The target is NADH-quinone oxidoreductase subunit C from Candidatus Bathyarchaeota archaeon, with this sequence: MIEVLNSLRDLLGSDLFDFYRDRYGRYYLLTKAERILDVVGLIVKFDGRFIALSANDLGSLGFELIYHFDFSGFGEPHVVSIKVRVSRENPVIKSIVNIVEAANWAEREIMELMGVKFEGHPDPRRLFLPYAWPKEEVA

We start from this 68-residue minibinder: SEREKRFLFAIIDYLIRVFGMPSETARRVLREIAEDPEISRFLFKYFSRTLNVPESEEEFRRILRSFQ

Here is the predicted structure of the unmutated complex.
């Protein structure tokens, strides 16, 4: 666990804007949106597993995206959460789906709910077509 | 004051670096933050920990409102 955290610090350098541990022992770091692929690539290299992607609407500031990873490996679970922020005027970030396929649905949901654009995201039409069909017939 | 001006510029720099805002957008957003208590509180918690200024949320918002 310490090796992962030290490697993240070394990777990000001055782009690491904040780093802290909450009362439950979970780690959070804040970095540039442009660094997300570098960070996720390193996490996967250390066998981190994607848990979830959440988003906060920060009003006129923009949006905060939080990528949650688990490093349970052969020992106790360790959660590392990567926070990035994008402006409301240009809410764009690179998709991580090419590294972490499991993020596909979460990125699509956030794009639809909040308008954050995920560059390079595969856009399969109607991921849940059976659940949305036939909406017009019920109206 | 010069202390307050330096603090306002530090907030603008944070918006540019952390949110990727152009300078003019950061300045406009700074004015909007002063009128949004939830966002002001969010930034106050960050800056009170990292820049050690200002000492209260009310002082923070007063400084934001002074920005023209």
């Amino acid at each position: 666990m310490i090796e992962v955290l030290n490697s993240l610090r070394d990777l990000l350098g001055s782009d690491l804007f904040d780093f802290y541990r909450d009362r439950y022992g979970r780690y959070y770091l804040l970095t540039k949106a442009e660094r997300i692929l570098d960070v996720v690539g390193l996490i996967v290299k250390f066998d981190g597993r994607f848990i979830a992607l959440s988003a906060n609407d920060l009003g006129s500031l923009g949006f905060e995206l939080i990528y949650h990873f688990d490093f349970s490996g052969f020992g106790e679970p360790h959660v590392v959460s990567i926070k990035v922020r994008v402006s409301r005027e240009n809410p764009v970030i690179k998709s991580i789906v090419n590294i972490v396929e499991a993020a596909n649905w979460a990125e699509r949901e956030i794009m639809e709910l909040m308008g954050v654009k995920f560059e390079g995201h595969p856009d399969p039409r109607r991921l849940f077509l059976p659940y949305a069909w036939p909406k017009e017939e019920v109206a | 004051s010069e202390r307050e001006k330096r603090f306002l510029f530090a907030i603008i720099d944070y918006l540019i670096r952390v949110f990727g805002m152009p300078s003019e957008t950061a300045r406009r957003v700074l004015r909007e933050i002063a009128e949004d208590p939830e966002i002001s509180r969010f930034l106050f918690k960050y800056f009170s920990r990292t820049l050690n200024v200002p000492e209260s949320e009310e002082e923070f918002r007063r400084i934001l409102r002074s920005f023209q």

Every structure and outcome here is computed by a predictive model, and nothing has been measured in a lab.

Our first candidate changes the binder's second helix with T25E, and predicted binding is essentially unchanged. Thr25 hydrogen-bonds to the target's Glu89. The new glutamate bonds to the target's Ser87 instead, while resting against Glu89, which brings two negative charges close together. The new bond may roughly offset that cost. The starting design remains the reference, meaning the best design so far, on which we build the next candidate.

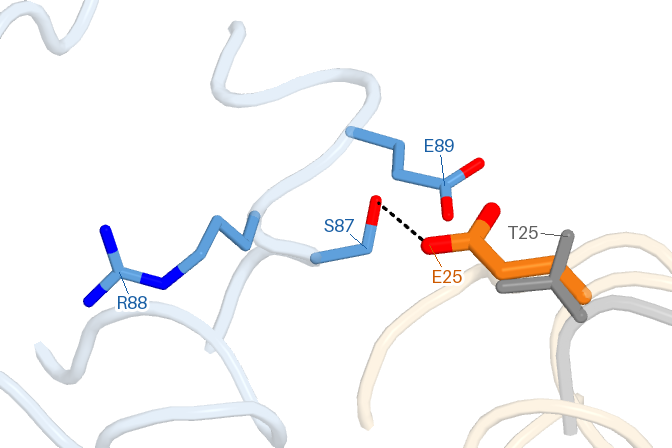
T25E beside the target's Ser87, Arg88 and Glu89, with the old side chain in gray, the new one in orange and target residues in blue. The close-ups each come from a single predicted structure, whose polar contacts are dashed; the discussion ignores those that don't recur across predictions.

Next comes L43K, in the third helix, and this candidate is predicted to bind more weakly. Leu43 sits against the target's Leu61, one hydrophobic side chain on another. The model cannot place the lysine variant reliably, so we can only infer that a charged group suits this greasy spot poorly. We keep the leucine.

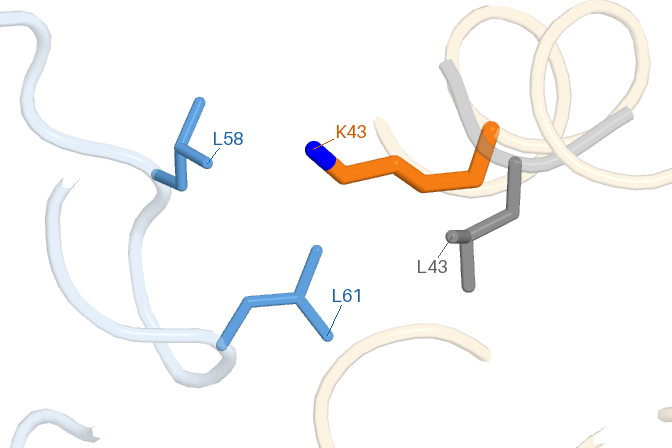
L43K, overlaid on the reference pose, near the target's Leu58 and Leu61.

In the same helix we pair I39K with Y46H, and computed binding stays about level. Position 39 trades hydrophobic contact with the target's Leu58 and Leu61 for a hydrogen bond to its Ser60. Tyr46 only grazes the target's Phe17 and Asp18, whereas histidine hydrogen-bonds to its Arg85. The binder's Arg49 also gains contact with the target's Tyr20. These gains may balance the lost packing, and neither change is carried forward.

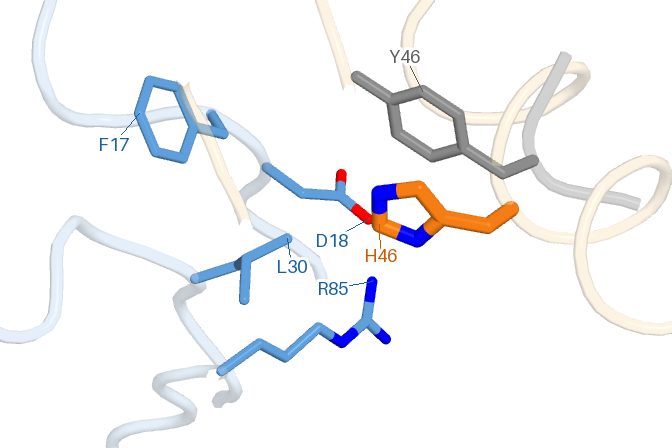
Y46H with the target's Phe17, Asp18, Leu30 and Arg85.

Now take V29A, in the second helix: predicted binding is sharply reduced. Val29 is another binder residue that leans on the target's Leu61. Alanine is smaller by just two methyl groups, yet the variant has no dependable bound structure. A likely reading is that it leaves a gap in the packing around that leucine.

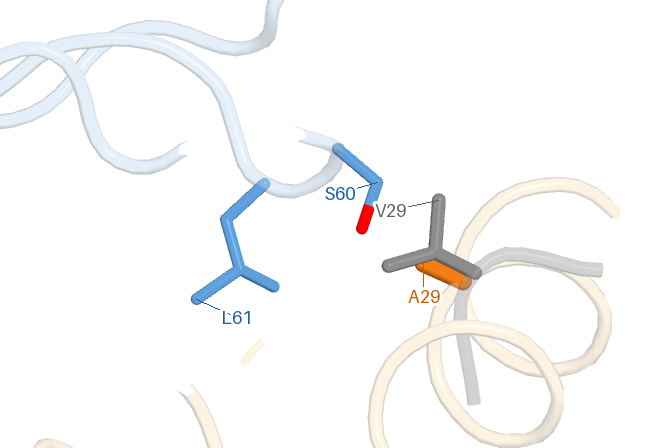
V29A next to the target's Ser60 and Leu61.

Combining R17V in the first helix with Y46L in the third gives a predicted loss. Arg17 lies against the target's Phe17 and hydrogen-bonds to the backbone of its Ser14, a bond that a valine side chain cannot make. Tyr46 has only its light touch on the target's Phe17 and Asp18. The new pose is uncertain, and either change could be responsible.

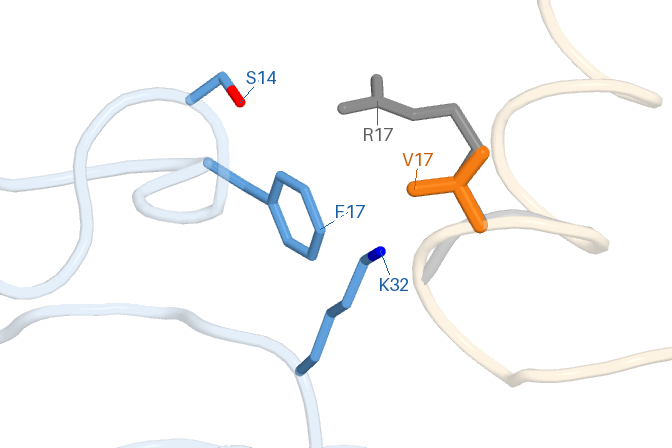
R17V with the target's Ser14, Phe17 and Lys32.

We return to position 43 with L43A, and computed binding goes down steeply. The model offers no trustworthy pose, but alanine is probably too short to reach the target's Leu61 as Leu43 does. Lysine costs less here, perhaps because its long carbon chain replaces some of the leucine's bulk, either at the interface or within the binder's own fold.

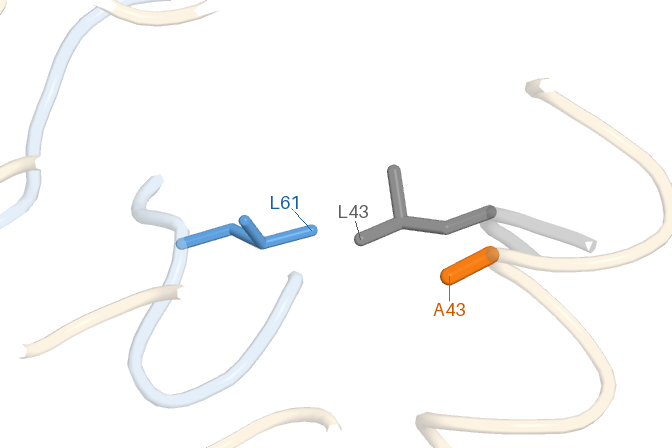
L43A, superimposed on the reference pose, beside the target's Leu61.

With R17M and V18W, neighbors in the first helix, the candidate is far less likely to bind, by the model. Methionine cannot supply Arg17's hydrogen bond to the target backbone. Val18 fits against the target's Phe17 and Arg85, both on strands, where tryptophan may simply be too large. Without a reliable structure, or either change made alone, we cannot divide the blame.

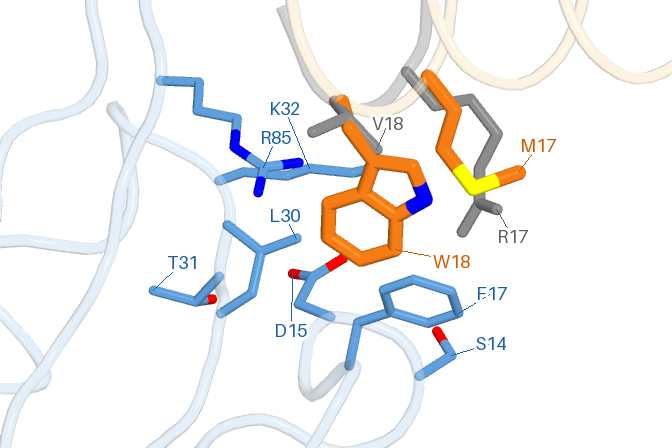
V18W and R17M among target residues including Ser14, Phe17, Leu30 and Arg85.

The next candidate carries L15M, R17L, V29L and R49N, and the result is a large predicted loss. In the reference, Leu15 brushes the target's Leu61 and Val29 presses against it, Arg17 bonds to the target backbone, and Arg49 forms a salt bridge with the target's Asp18. Removing both arginines gives up those polar interactions, and a larger residue at 29 might crowd the site. These remain guesses, since the model finds no convincing placement. Our reference is still the starting design.

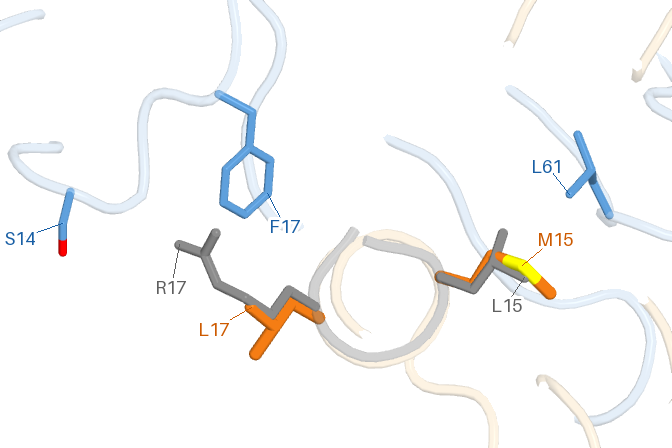
R17L and L15M, laid over the reference pose, with the target's Ser14, Phe17 and Leu61.

Consider E38R, in the third helix. This candidate is predicted to bind more tightly. Glu38 has no lasting contact with the target, while arginine reaches the backbone of the target's Asp57 and donates a hydrogen bond. Reversing the charge may also help near an acidic residue. Because the change comes alone, we can credit it, and Arg38 enters the reference.

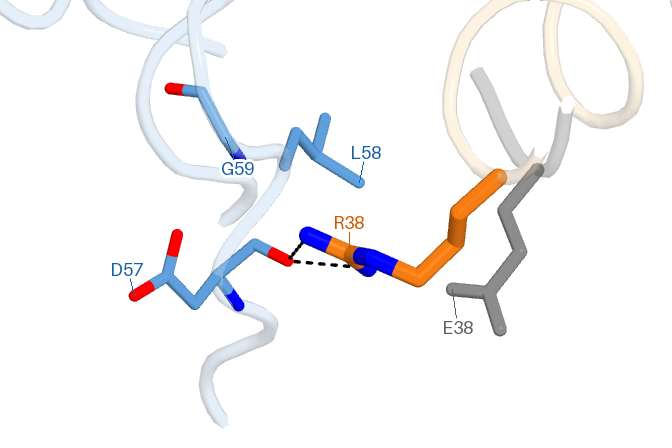
E38R alongside the target's Asp57, Leu58 and Gly59.

On that new reference we make M21Y and R38Y, and predicted binding is greatly reduced. Met21, in a binder loop, nestles against the target's Leu61 and Ser87, where a rigid ring may fit less well than a flexible chain. Tyrosine at 38 removes the arginine that bonds to the target's Asp57. Both could matter, but the variant's pose is too uncertain to tell us.

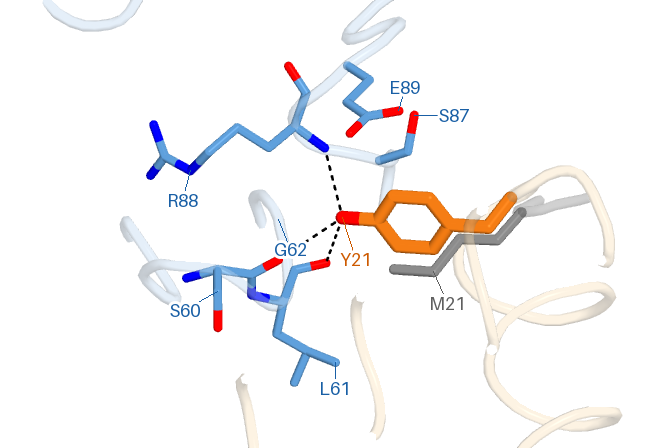
M21Y amid target residues including Leu61, Ser87 and Glu89.

F19Y adds a single hydroxyl in the first helix, and computed binding goes down. Phe19 contacts the target's Leu58, Leu61 and Arg85, and its backbone hydrogen-bonds to the backbone of the target's Ser87. Tyrosine keeps all of this and even adds a hydrogen bond to Arg85, so the contacts do not explain the loss. Possibly, taking the hydroxyl out of water costs more than the bond repays.

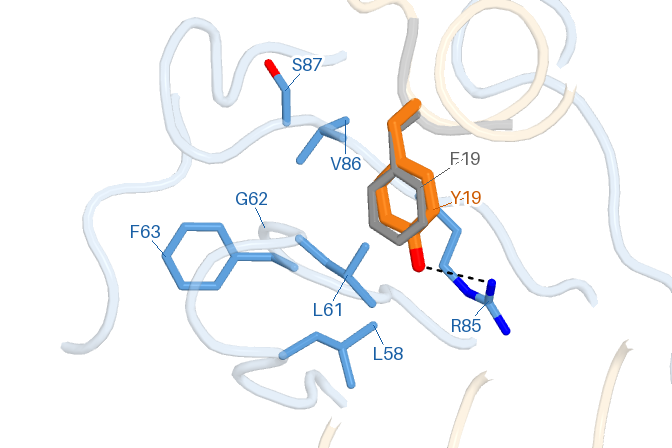
F19Y surrounded by target residues including Leu58, Leu61, Arg85 and Ser87.

Staying in that helix, we try Y14D with F19P, and the candidate is predicted to bind much more weakly. Tyr14 hydrogen-bonds to the target's Arg85, and aspartate, despite its complementary charge, may be too short to reach. Proline removes Phe19's ring and its backbone NH, which could disturb the helix and the pairing with the target's Ser87. No reliable pose emerges to separate these possibilities, and the reference stands.

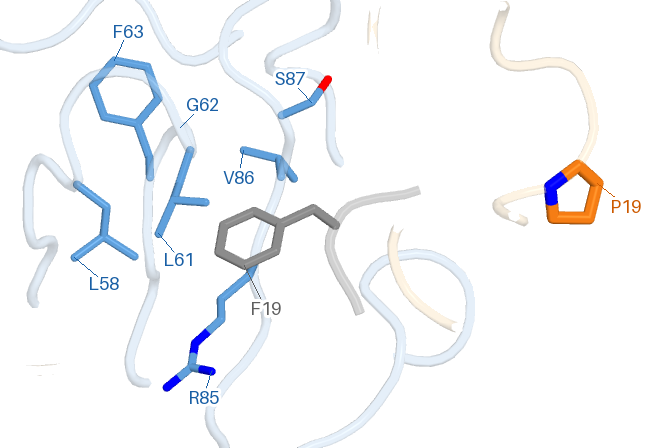
F19P, placed on the reference pose, with target residues including Leu58, Leu61, Arg85 and Ser87.

Now we combine F9A, I16V, R17Q and I39L, and predicted binding is improved. Positions 9 and 16, in the first helix, have no stable target contact before or after. Gln17 stays against the target's Phe17 and hydrogen-bonds to its Lys32 in place of the Ser14 backbone. Position 39 shifts from the target's Leu58 and Leu61 to its Ser60. Elsewhere, the binder's Glu32 gains a hydrogen bond to that serine, while its Leu43 loses touch with Leu61.

Unlike the hydrophobic replacements at 17, glutamine can still form a good hydrogen bond, which may matter, though no single change can claim the gain. All four join the reference.

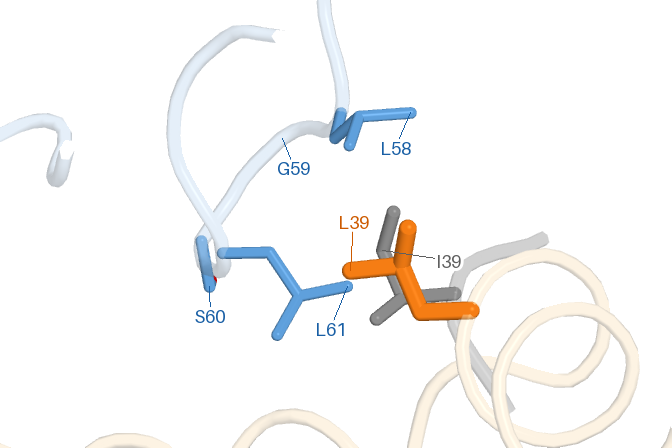
I39L beside the target's Leu58, Gly59, Ser60 and Leu61.

R38W and F42L, both in the third helix, make the design less likely to bind, by the model. In this reference Arg38 only skims the target's Asp57, Leu58 and Gly59, and tryptophan holds no contact there. Phe42 spans the target's Leu58, Leu61 and Arg85, whereas leucine reaches only Leu61. The binder's Val29 and Leu39 also lose their packing, and its Tyr46 swaps a hydrogen bond to the target's Phe17 backbone for contact with Arg85. The interface appears to loosen, and we keep neither change.

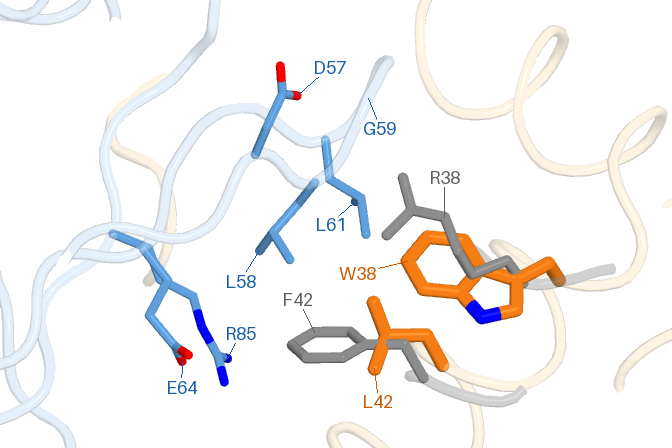
F42L and R38W with target residues including Asp57, Leu58, Leu61 and Arg85.

T25E comes back, now with I33V in the same helix, and computed binding goes up. Thr25 hardly reaches the target's Glu89 in this reference, while glutamate lies against it despite their like charges. Valine at 33 preserves isoleucine's contact with the target's Leu61. These contacts offer no clear explanation. T25E alone is neutral in the starting design, so the gain could come from I33V, the pairing or the altered background. Both changes are carried forward.

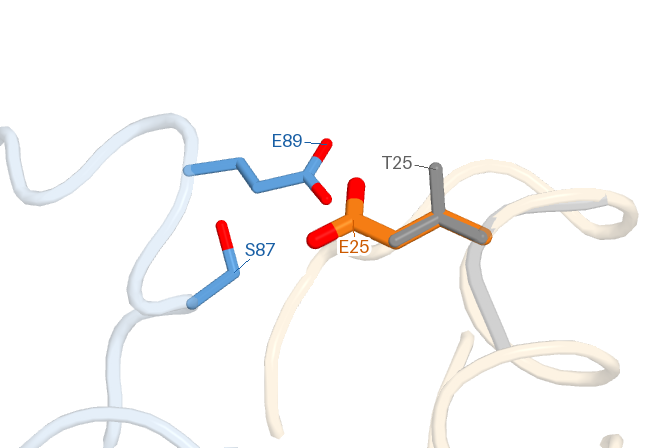
T25E near the target's Ser87 and Glu89.

At position 42 we next try F42W, and predicted binding is reduced. Tryptophan meets the same target residues as phenylalanine, namely Leu58, Leu61 and Arg85, so no missing partner accounts for the result. Perhaps the larger ring fits less comfortably among them. Phe42 stays.

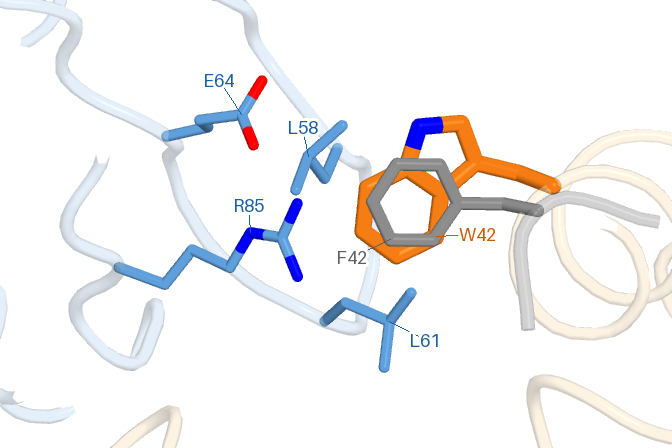
F42W with the target's Leu58, Leu61, Glu64 and Arg85.

Turning to the first helix, R3S together with L8K brings a predicted gain. Neither position makes steady contact with the target, before or after. Elsewhere, the binder's Leu15 settles against the target's Leu61 and its Leu39 against the target's Leu58, while its Glu32 loses the hydrogen bond to Ser60. Any effect is presumably indirect, perhaps through how the helices sit together. This candidate becomes the reference.

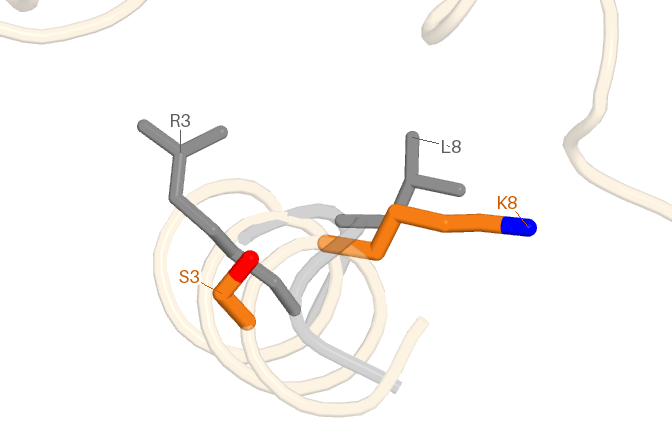
R3S and L8K on the binder, with no target residue near enough to be drawn.

That reference is our best design overall, and it is predicted to bind far more tightly than the start, with a confidently modelled interface. It carries R3S, L8K, F9A, I16V, R17Q, T25E, I33V, E38R and I39L, and its sequence is: SESEKRFKAAIIDYLVQVFGMPSEEARRVLREVAEDPRLSRFLFKYFSRTLNVPESEEEFRRILRSFQ

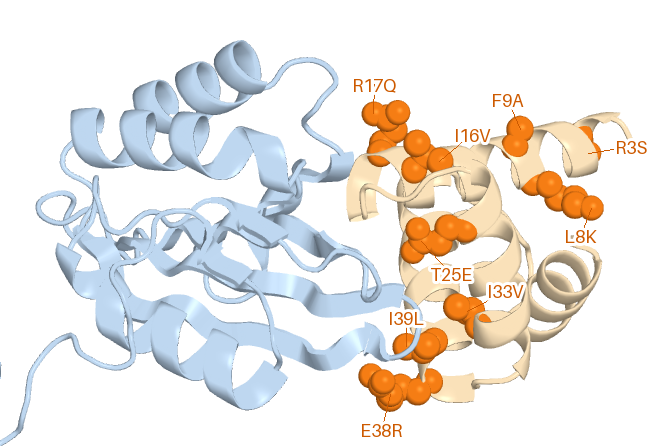
The whole final complex, with the target in pale blue, the binder in pale orange and side chains that differ from the start as orange spheres.

So what does this target want? Above all, the predictions favor a close hydrophobic fit around its Leu61 and nearby Leu58. The binder supplies this with Phe19 and Phe42, which also lie against the target's Arg85, supported by Leu15, Met21, Val29, Val33, Leu39 and Leu43. Phenylalanine is preferred to tyrosine at 19 and to tryptophan at 42, while 29 and 43 do best with their branched aliphatic side chains. A compact valine at 18 covers the target's Phe17, Leu30 and Arg85.

Around that core, the predictions favor polar side chains with enough reach. The clearest case is arginine at 38, bonding to the backbone of the target's Asp57. The best design also pairs its Tyr14, Gln17, Arg28 and Arg49 with the target's Arg85, Lys32, Glu89 and Asp18, respectively, and its Tyr46 with the target's Phe17 backbone, though none of these is tested alone.

The predictions argue against shrinking 29 or 43 to alanine, putting lysine at 43, or enlarging either central phenylalanine. Less certainly, since these changes come in combinations, they disfavor hydrophobic residues at 17, bulky rings at 18, 21 or 38, proline at 19 and leucine at 42.